The site on the chemotaxis protein CheW poses a problem of mixed chemistry. Leucines, prolines and aromatic rings lie beside charged side chains and exposed backbone, so a binder must cover greasy surface without stranding polar groups away from water.

Target sequence: MPQYRDPHEQAQVALVLFHVGPYRAALEAHYVLAMTDRPTTLRTANAHSLLYVGGDHDALPSRWLTLRDPQTASDNNSTWQLGVSGDITLQQLPANTLYPLPKLLLSRRFSTALCGVTLDQQQLVLLLDARKLSP

Starting design, a 91-residue helical minibinder: EESTLRRWIKLIIIILESDEEEEKKDKKDKKKNSLEKKLKKLAEMLEGDDDEKKVKKLEKALSELIKEIKDEELKSSLKAFFNLFFPPPSQ

Predicted starting complex, target first:
């Protein structure tokens, strides 16, 4: 199982894709420690609530992603769970297909975790920085 | 930052070109020139102030761009995405 990497190949990013209400979203897979059908901790937050603060929505999570708490550089027990909906899939995408947000959209974003977009199967997918998500 | 903006706008151009029928060169050049003009205007707005007059012009330019998209899933996805930043006004 050779670990050969072509310099042109530095573009691969493993993403966990899911749904947040009517939107598709993704996190880098290496930030996802576990996935469960139910919460296993009280430290939880729904992705819908974190990503869209202007709406009143009823999207109930079907899966829970376990993430590290970004404020816990030295605390190995600080995890929390992000509630997501829809089917969860894993994909590898070239890094050059990940598009950062332009300045105006950065200034109007509802969450500092929203860092870009990618295109998958003719749909925009919101790219989230797991380190900037917290309950 | 400037590179970030051009990459994002190029994504939309690439998507639109992949959805187009093959047409005569004159018509293809005219459509491409019109799209590039709209995207240049978009880039100027995205680099400018977060000002409601400019945002309104941006929303109009985005709506016109989205109308030209043939792929209904992509069109719907773009509408939903931009509604996160520019929600429709109530009537």
């Amino acid at each position: 199982m050779p670990q050969y990497r072509d310099p042109h190949e530095q573009a691969q990013v493993a993403l966990v894709l899911f749904h947040v209400g009517p939107y598709r979203a993704a996190l880098e897979a290496h930030y996802v420690l576990a996935m469960t059908d139910r919460p296993t901790t009280l430290r939880t937050a729904n992705a819908h609530s974190l990503l869209y603060v202007g709406g009143d929505h009823d999207a109930l999570p079907s899966r829970w992603l376990t993430l590290r708490d970004p404020q816990t550089a030295s605390d190995n027990n600080s995890t929390w769970q992000l509630g997501v909906s829809g089917d969860i899939t894993l994909q590898q995408l070239p890094a050059n297909t990940l598009y950062p947000l332009p300045k105006l959209l950065l200034s109007r974003r509802f969450s500092t975790a929203l860092c870009g977009v990618t295109l998958d199967q003719q749909q925009l997918v919101l790219l989230l920085d797991a380190r900037k998500l917290s309950p | 930052e400037e590179s970030t903006l051009r990459r994002w706008i190029k994504l939309i151009i690439i998507i639109l070109e992949s959805d187009e029928e093959e047409e005569k060169k004159d018509k293809k050049d005219k459509k491409k020139n019109s799209l590039e003009k709209k995207l240049k205007k978009l880039a100027e707005m995205l680099e400018g102030d977060d000002d409601e007059k400019k945002v309104k012009k941006l929303e109009k330019a985005l709506s016109e761009l989205i109308k030209e998209i043939k792929d209904e899933e992509l069109k719907s996805s773009l509408k939903a995405f931009f509604n996160l930043f520019f929600p429709p006004p109530s009537q």

All structures and binding outcomes here are computed, and none comes from an experiment. Each design alters the current lead, the best binder so far, and is compared with it.

## Design 1

Problem: What do Leu74Gln and Phe85Trp, both in the binder's helix 4, do to binding?

Solution: The pair is predicted to be strongly deleterious, so the starting design remains the current lead. Gln74 trades packing against target Gln122 for a hydrogen bond to its backbone. Trp85 still meets target Leu105, Arg108 and Leu114 but loses Arg109, while binder Leu78 and Phe86 also lose contacts. The larger ring may unseat its neighbours, though neither substitution is tested alone.

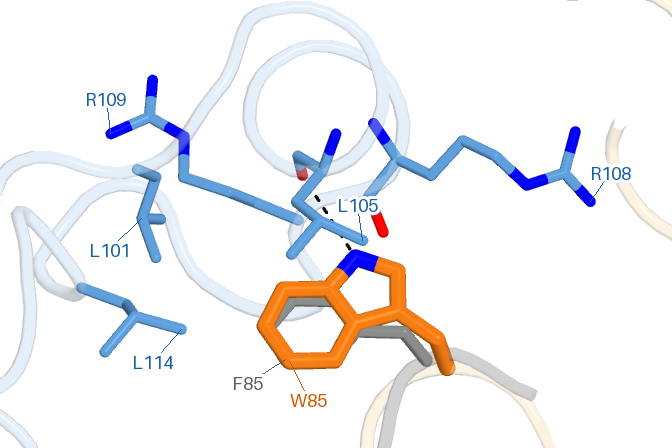
Phe85Trp near target Leu105, Arg108 and Arg109, with the old side chain gray, the new one orange and target residues blue. These views use one predicted model apiece and draw its polar contacts as dashes; the discussion ignores those that don't recur across predictions.

## Design 2

Problem: How does the binder fare with the aromatic substitutions Arg7Trp, Asp50Phe and Phe85Tyr?

Solution: They are expected to hurt badly and are dropped. In the current lead, Arg7 hydrogen-bonds to the backbone of target Asn96, Asp50 forms a salt bridge with target Arg108, and Phe85 rests against target Leu105 and Leu114. The variant cannot be placed reliably on CheW, so the cause stays unknown.

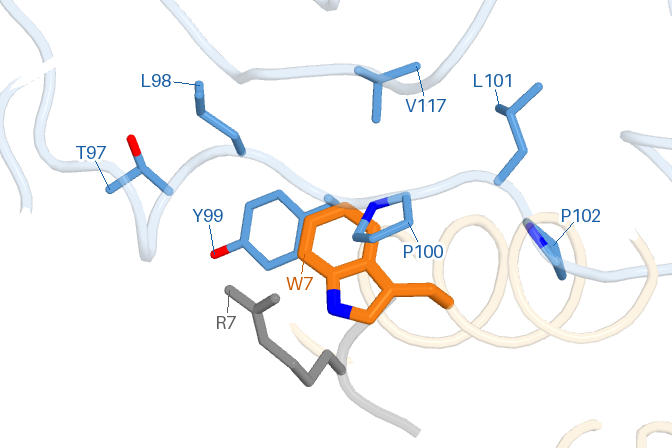
Arg7Trp near target Tyr99 and Pro100, with the variant laid onto the earlier design's pose.

## Design 3

Problem: What follows when Asp50Leu, in a loop, and Ser77Ile, in helix 4, make polar positions hydrophobic?

Solution: The result is computed to be highly unfavorable, and the current lead stands. Asp50 hydrogen-bonds to target Ser107, and Ser77 to the backbone of target Leu124. Neither replacement side chain can form such a bond, but without a trustworthy model of the complex, that explanation is tentative.

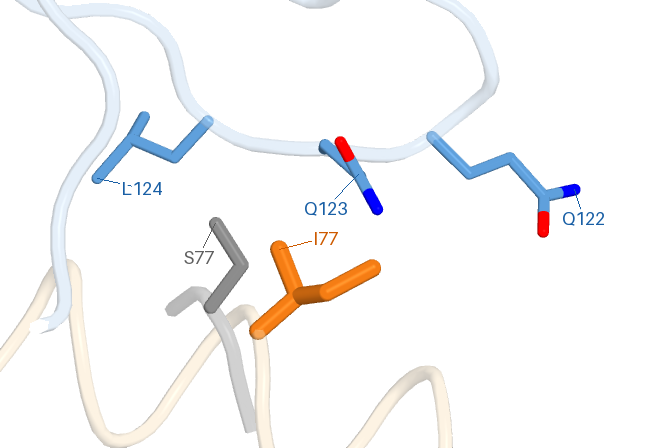
Ser77Ile beside target Gln122, Gln123 and Leu124.

## Design 4

Problem: What is the effect of the loop substitutions Asp49Glu and Asp71Met, with Leu84Ile in helix 4?

Solution: The set is predicted to be harmful and is not kept. Leu84 touches target Tyr23, Phe110 and Leu126, whereas Ile84 reaches only Phe110, perhaps because it branches closer to the backbone. Met71 gains packing against target Gln122, and position 49 loses its faint touch on target Leu104.

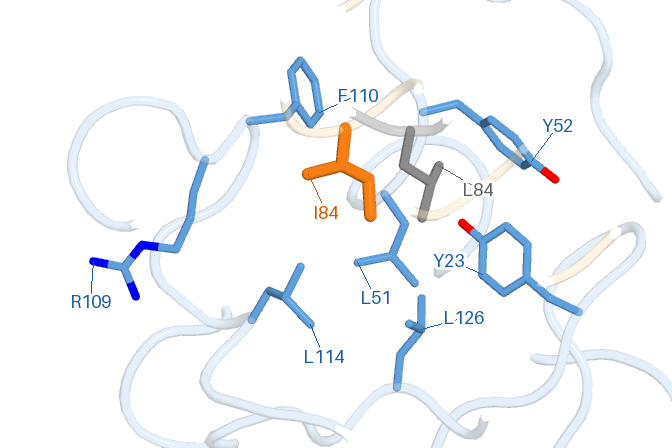
Leu84Ile among target Tyr23, Phe110 and Leu126.

## Design 5

Problem: How do Leu58Val in helix 3, Ala80Leu in helix 4 and Ser90Asn in the tail affect binding?

Solution: Together they are predicted to be beneficial, and this design becomes the current lead. Leu80 keeps alanine's packing and backbone hydrogen bond with target Tyr23 and extends to Pro22. Val58 still meets target Leu104, and position 90 has no lasting contact before or after. Elsewhere, binder Glu73 engages target Gln123, while Arg7 loses its bond to target Asn96. Extra nonpolar cover from Leu80 is a plausible, unisolated source of the gain.

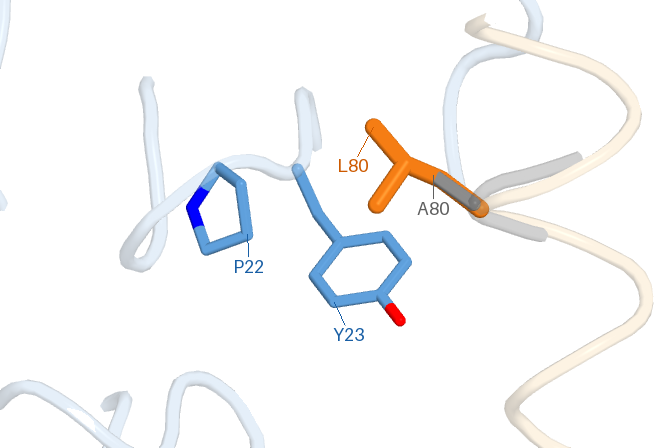
Ala80Leu beside target Pro22 and Tyr23.

## Design 6

Problem: What happens with Ser18Asp in helix 1, plus Asp50Pro and Leu74Thr?

Solution: This combination is expected to hurt and is set aside. Asp18 gains a hydrogen bond to target Gln122, but Thr74 loses leucine's packing on that residue. Pro50 lies against target Leu104 and Ser107 without aspartate's hydrogen bond or salt bridge. The losses may outweigh the gains, but no single substitution can be blamed.

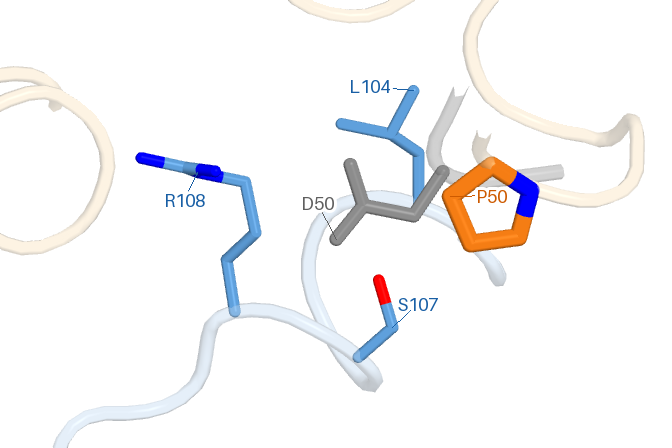
Asp50Pro near target Leu104, Ser107 and Arg108.

## Design 7

Problem: What comes of Gly48Glu in a loop, with Phe81Leu and Leu84Met in helix 4?

Solution: They are predicted to be very harmful, and none is retained. In the current lead, Gly48 only grazes target Lys103 and Leu104, while Phe81 and Leu84 cover a hydrophobic patch that includes target Val117, Leu124 and Leu126. Reshaping both side chains may spoil that fit, although the variant's placement is too uncertain to show it.

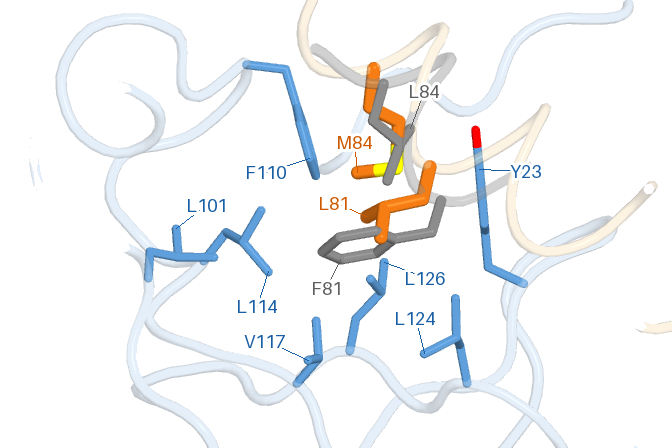
Phe81Leu and Leu84Met among target Tyr23, Phe110, Val117, Leu124 and Leu126.

## Design 8

Problem: How do Leu46Met, Asp49Tyr and Asp50Gln, in helix 2 and the following loop, change the prediction?

Solution: The trio is computed to be unfavorable, leaving the current lead in place. Met46 keeps target Pro102 but swaps Leu105 for Leu104 and loses its backbone hydrogen bonds to CheW. Tyr49 gives up a salt bridge with target Lys103. Gln50 gives up another with target Arg108, though it bonds to Ser107 and the Lys103 backbone. Removing both negative charges beside this basic stretch may contribute.

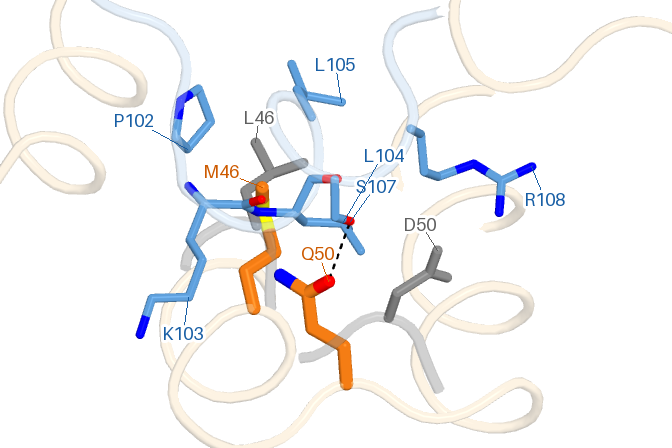
Leu46Met and Asp50Gln near target Pro102, Lys103, Leu104 and Arg108.

## Design 9

Problem: What results from pairing Leu5Val in helix 1 with Asp50Pro?

Solution: The pair is expected to help, and both pass into the current lead. Val5 just brushes target Pro102, where leucine had no steady contact. Pro50 keeps only target Leu104, giving up aspartate's links to Ser107 and Arg108. Binder Val55 gains target Leu104, and Arg7 regains its bond to target Asn96.

The contacts do not clearly explain the gain, though proline may stiffen the loop. Since Asp50Pro also appears in Design 6, the accompanying substitutions seem to matter.

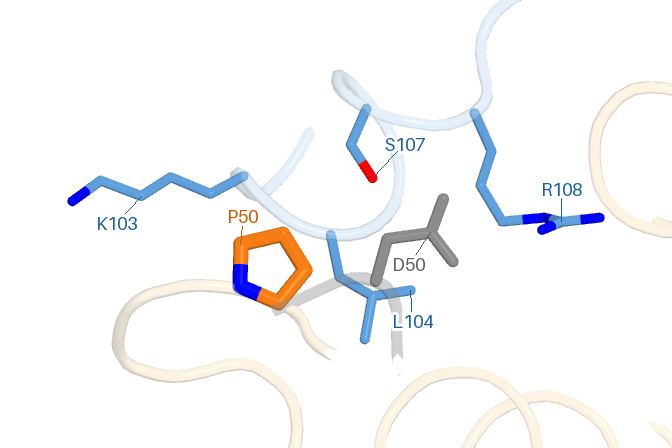
Asp50Pro beside target Lys103, Leu104, Ser107 and Arg108.

## Design 10

Problem: How does the binder respond to Ser18Asn and Leu84Thr?

Solution: These substitutions are predicted to be deleterious and are dropped. Asn18, like serine, merely skims CheW. Thr84 keeps target Tyr23 and Phe110 but loses Leu126, as Ile84 did. This suggests that side chains branching near the backbone lack the reach to span the patch.

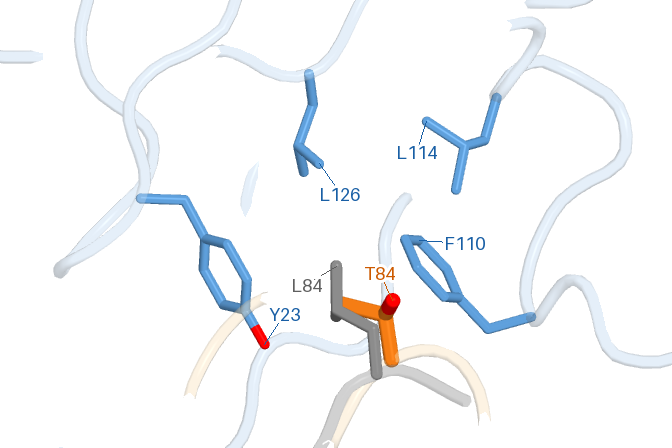
Leu84Thr among target Tyr23, Phe110 and Leu126.

## Design 11

Problem: What do Gly48Ala and Phe81Ile do together?

Solution: They are predicted to be neutral, so the current lead is unchanged. Ala48 loses glycine's marginal contact with target Lys103. Ile81 holds target Leu124 and Leu126 and exchanges Val117 for Tyr23, while binder Trp8 picks up target Val117. The hydrophobic cover appears to be redistributed, so an aromatic ring may be dispensable here.

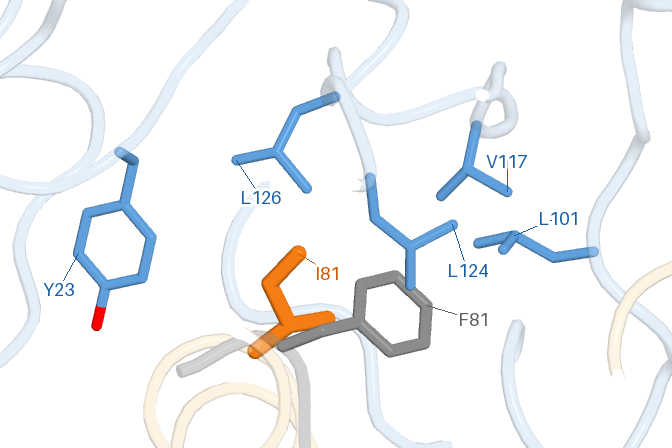
Phe81Ile among target Tyr23, Val117, Leu124 and Leu126.

## Design 12

Problem: What if Leu11Phe and Phe81Leu exchange side chains between helices 1 and 4?

Solution: The exchange is computed to be unfavorable and is not adopted. Phe11 extends from target Tyr99 to Val117, Leu119 and Leu124, but Leu81 loses target Leu126. Binder Arg7 and Ser77 also lose hydrogen bonds to the target backbone. The added packing apparently fails to repay those losses.

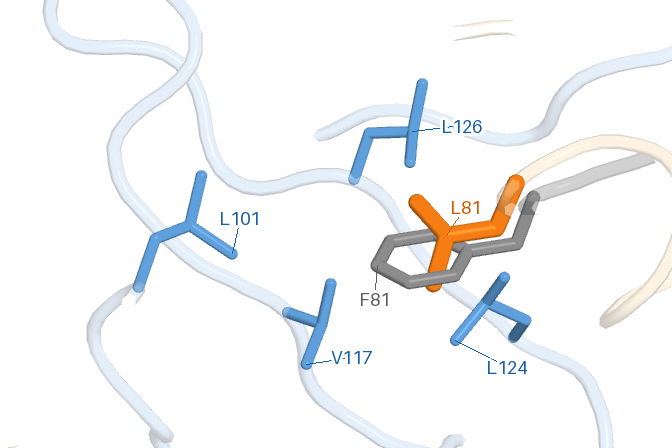
Phe81Leu near target Val117, Leu124 and Leu126.

## Design 13

Problem: What is the outcome of Ile15Leu in helix 1 and Lys54Thr in helix 3?

Solution: The two are expected to hurt, and the current lead stays. Leu15 keeps target Leu119 and adds Leu124, while position 54 hardly reaches target Leu104 with either side chain. Binder Leu74 loses target Gln122, and Ser77 loses its bond to target Leu124. Helix 1 may be crowding helix 4 away from this strand.

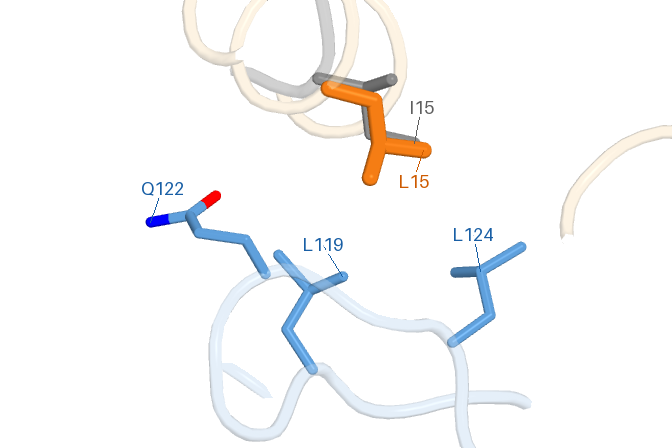
Ile15Leu beside target Leu119, Gln122 and Leu124.

## Design 14

Problem: How do Ser77Phe and Leu80Ser, which move bulk along helix 4, affect binding?

Solution: The move is predicted to be harmful and is discarded. Phe77 lies against target Tyr23 and Leu124, but its ring cannot replace serine's hydrogen bond to the Leu124 backbone. Ser80 keeps target Tyr23 and loses Pro22. Either loss could account for the result.

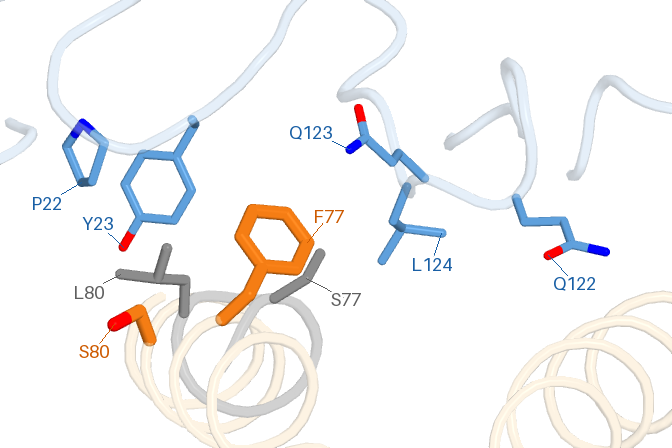
Ser77Phe and Leu80Ser near target Pro22, Tyr23, Gln123 and Leu124.

## Design 15

Problem: What follows from Arg7Leu, Leu11His and Leu80Phe?

Solution: This set is predicted to be deleterious and is not carried forward. Leu7 cannot make arginine's hydrogen bonds to the backbone of target Asn96 and Leu98, and His11 meets target Leu119 instead of Tyr99. The binder shifts, and its Trp8 leaves target Pro102 and Leu105. Phe80 preserves leucine's contacts, which points tentatively to the helix 1 substitutions.

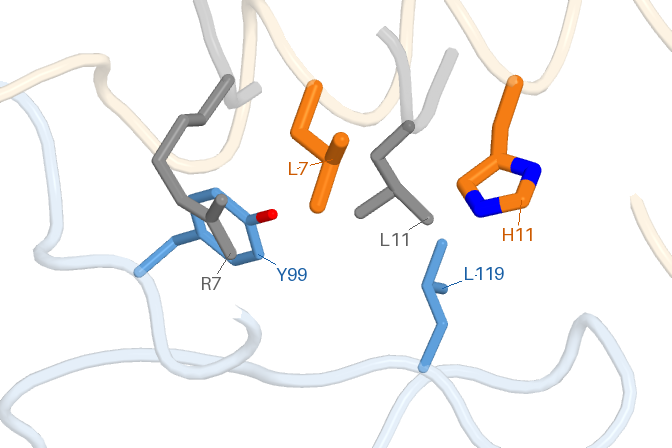
Arg7Leu and Leu11His near target Tyr99 and Leu119, with the old binder laid onto the new pose.

## Design 16

Problem: How does a design with Lys54Arg, Glu73Gly and Leu80Gln compare?

Solution: It is computed to be unfavorable, so the current lead holds. Arg54 packs more closely on target Leu104, position 73 has no steady contact either way, and Gln80 retains target Pro22 and Tyr23. The contacts leave the result unexplained. Glycine may weaken helix 4, or a polar amide may suit those rings less well than leucine.

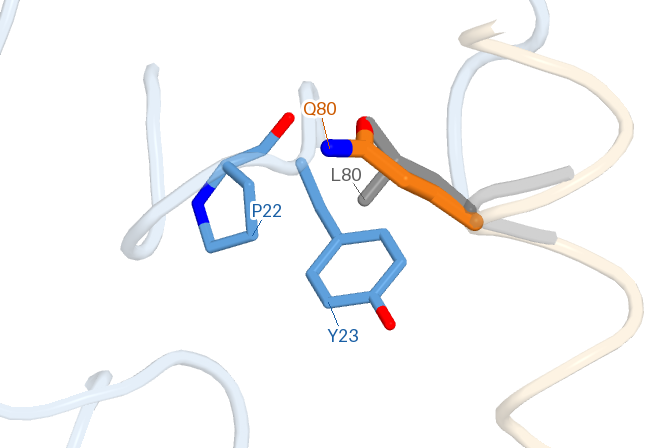
Leu80Gln beside target Pro22 and Tyr23.

## What CheW wants from a binder

The best overall is Design 9, which carries Leu5Val, Asp50Pro, Leu58Val, Ala80Leu and Ser90Asn. Together these are predicted to be highly beneficial relative to the start, and the interface is modelled with confidence.

Final sequence: EESTVRRWIKLIIIILESDEEEEKKDKKDKKKNSLEKKLKKLAEMLEGDPDEKKVKKVEKALSELIKEIKDEELKSSLKLFFNLFFPPPNQ

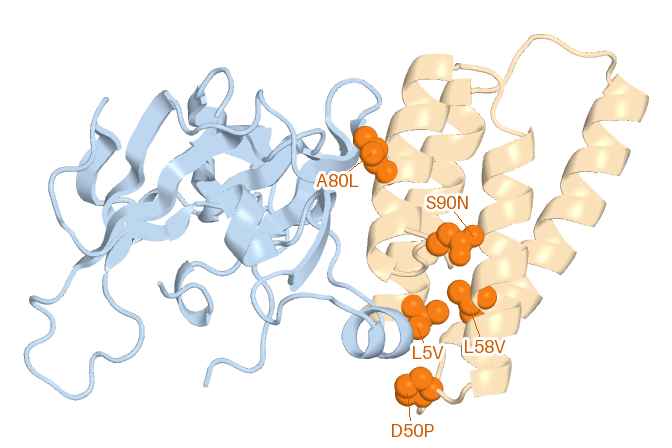
The final complex, with the target pale blue, the binder pale orange and side chains that differ from the start as orange spheres.

The predictions favor a hydrophobic face on binder helix 4. Leu80 covers target Pro22 and Tyr23, Leu84 spans target Tyr23, Phe110 and Leu126, and Phe85 sits against target Leu105, Arg108 and Leu114. Position 81 appears to accept phenylalanine or isoleucine, both of which reach target Leu126. Nearby, the favored designs keep Leu74 on target Gln122 and a small hydrogen-bonding Ser77 at the backbone of target Leu124.

On helix 1 they retain Arg7 for bonds to the target backbone, with Trp8, Leu11 and Ile15 supplying nonpolar packing. Binder Leu46 covers target Pro102, Asp49 pairs with target Lys103, and the compact Pro50, Val55 and Val58 gather around target Leu104.

The predictions disfavor designs with isoleucine or threonine at binder position 84, larger rings at 85, leucine at 81, polar side chains at 74 or 80, or bulky hydrophobic ones at 7 or 77. Because the substitutions always come in groups, each preference is an inference. Across these designs, extra packing often fails to compensate when established contacts are displaced.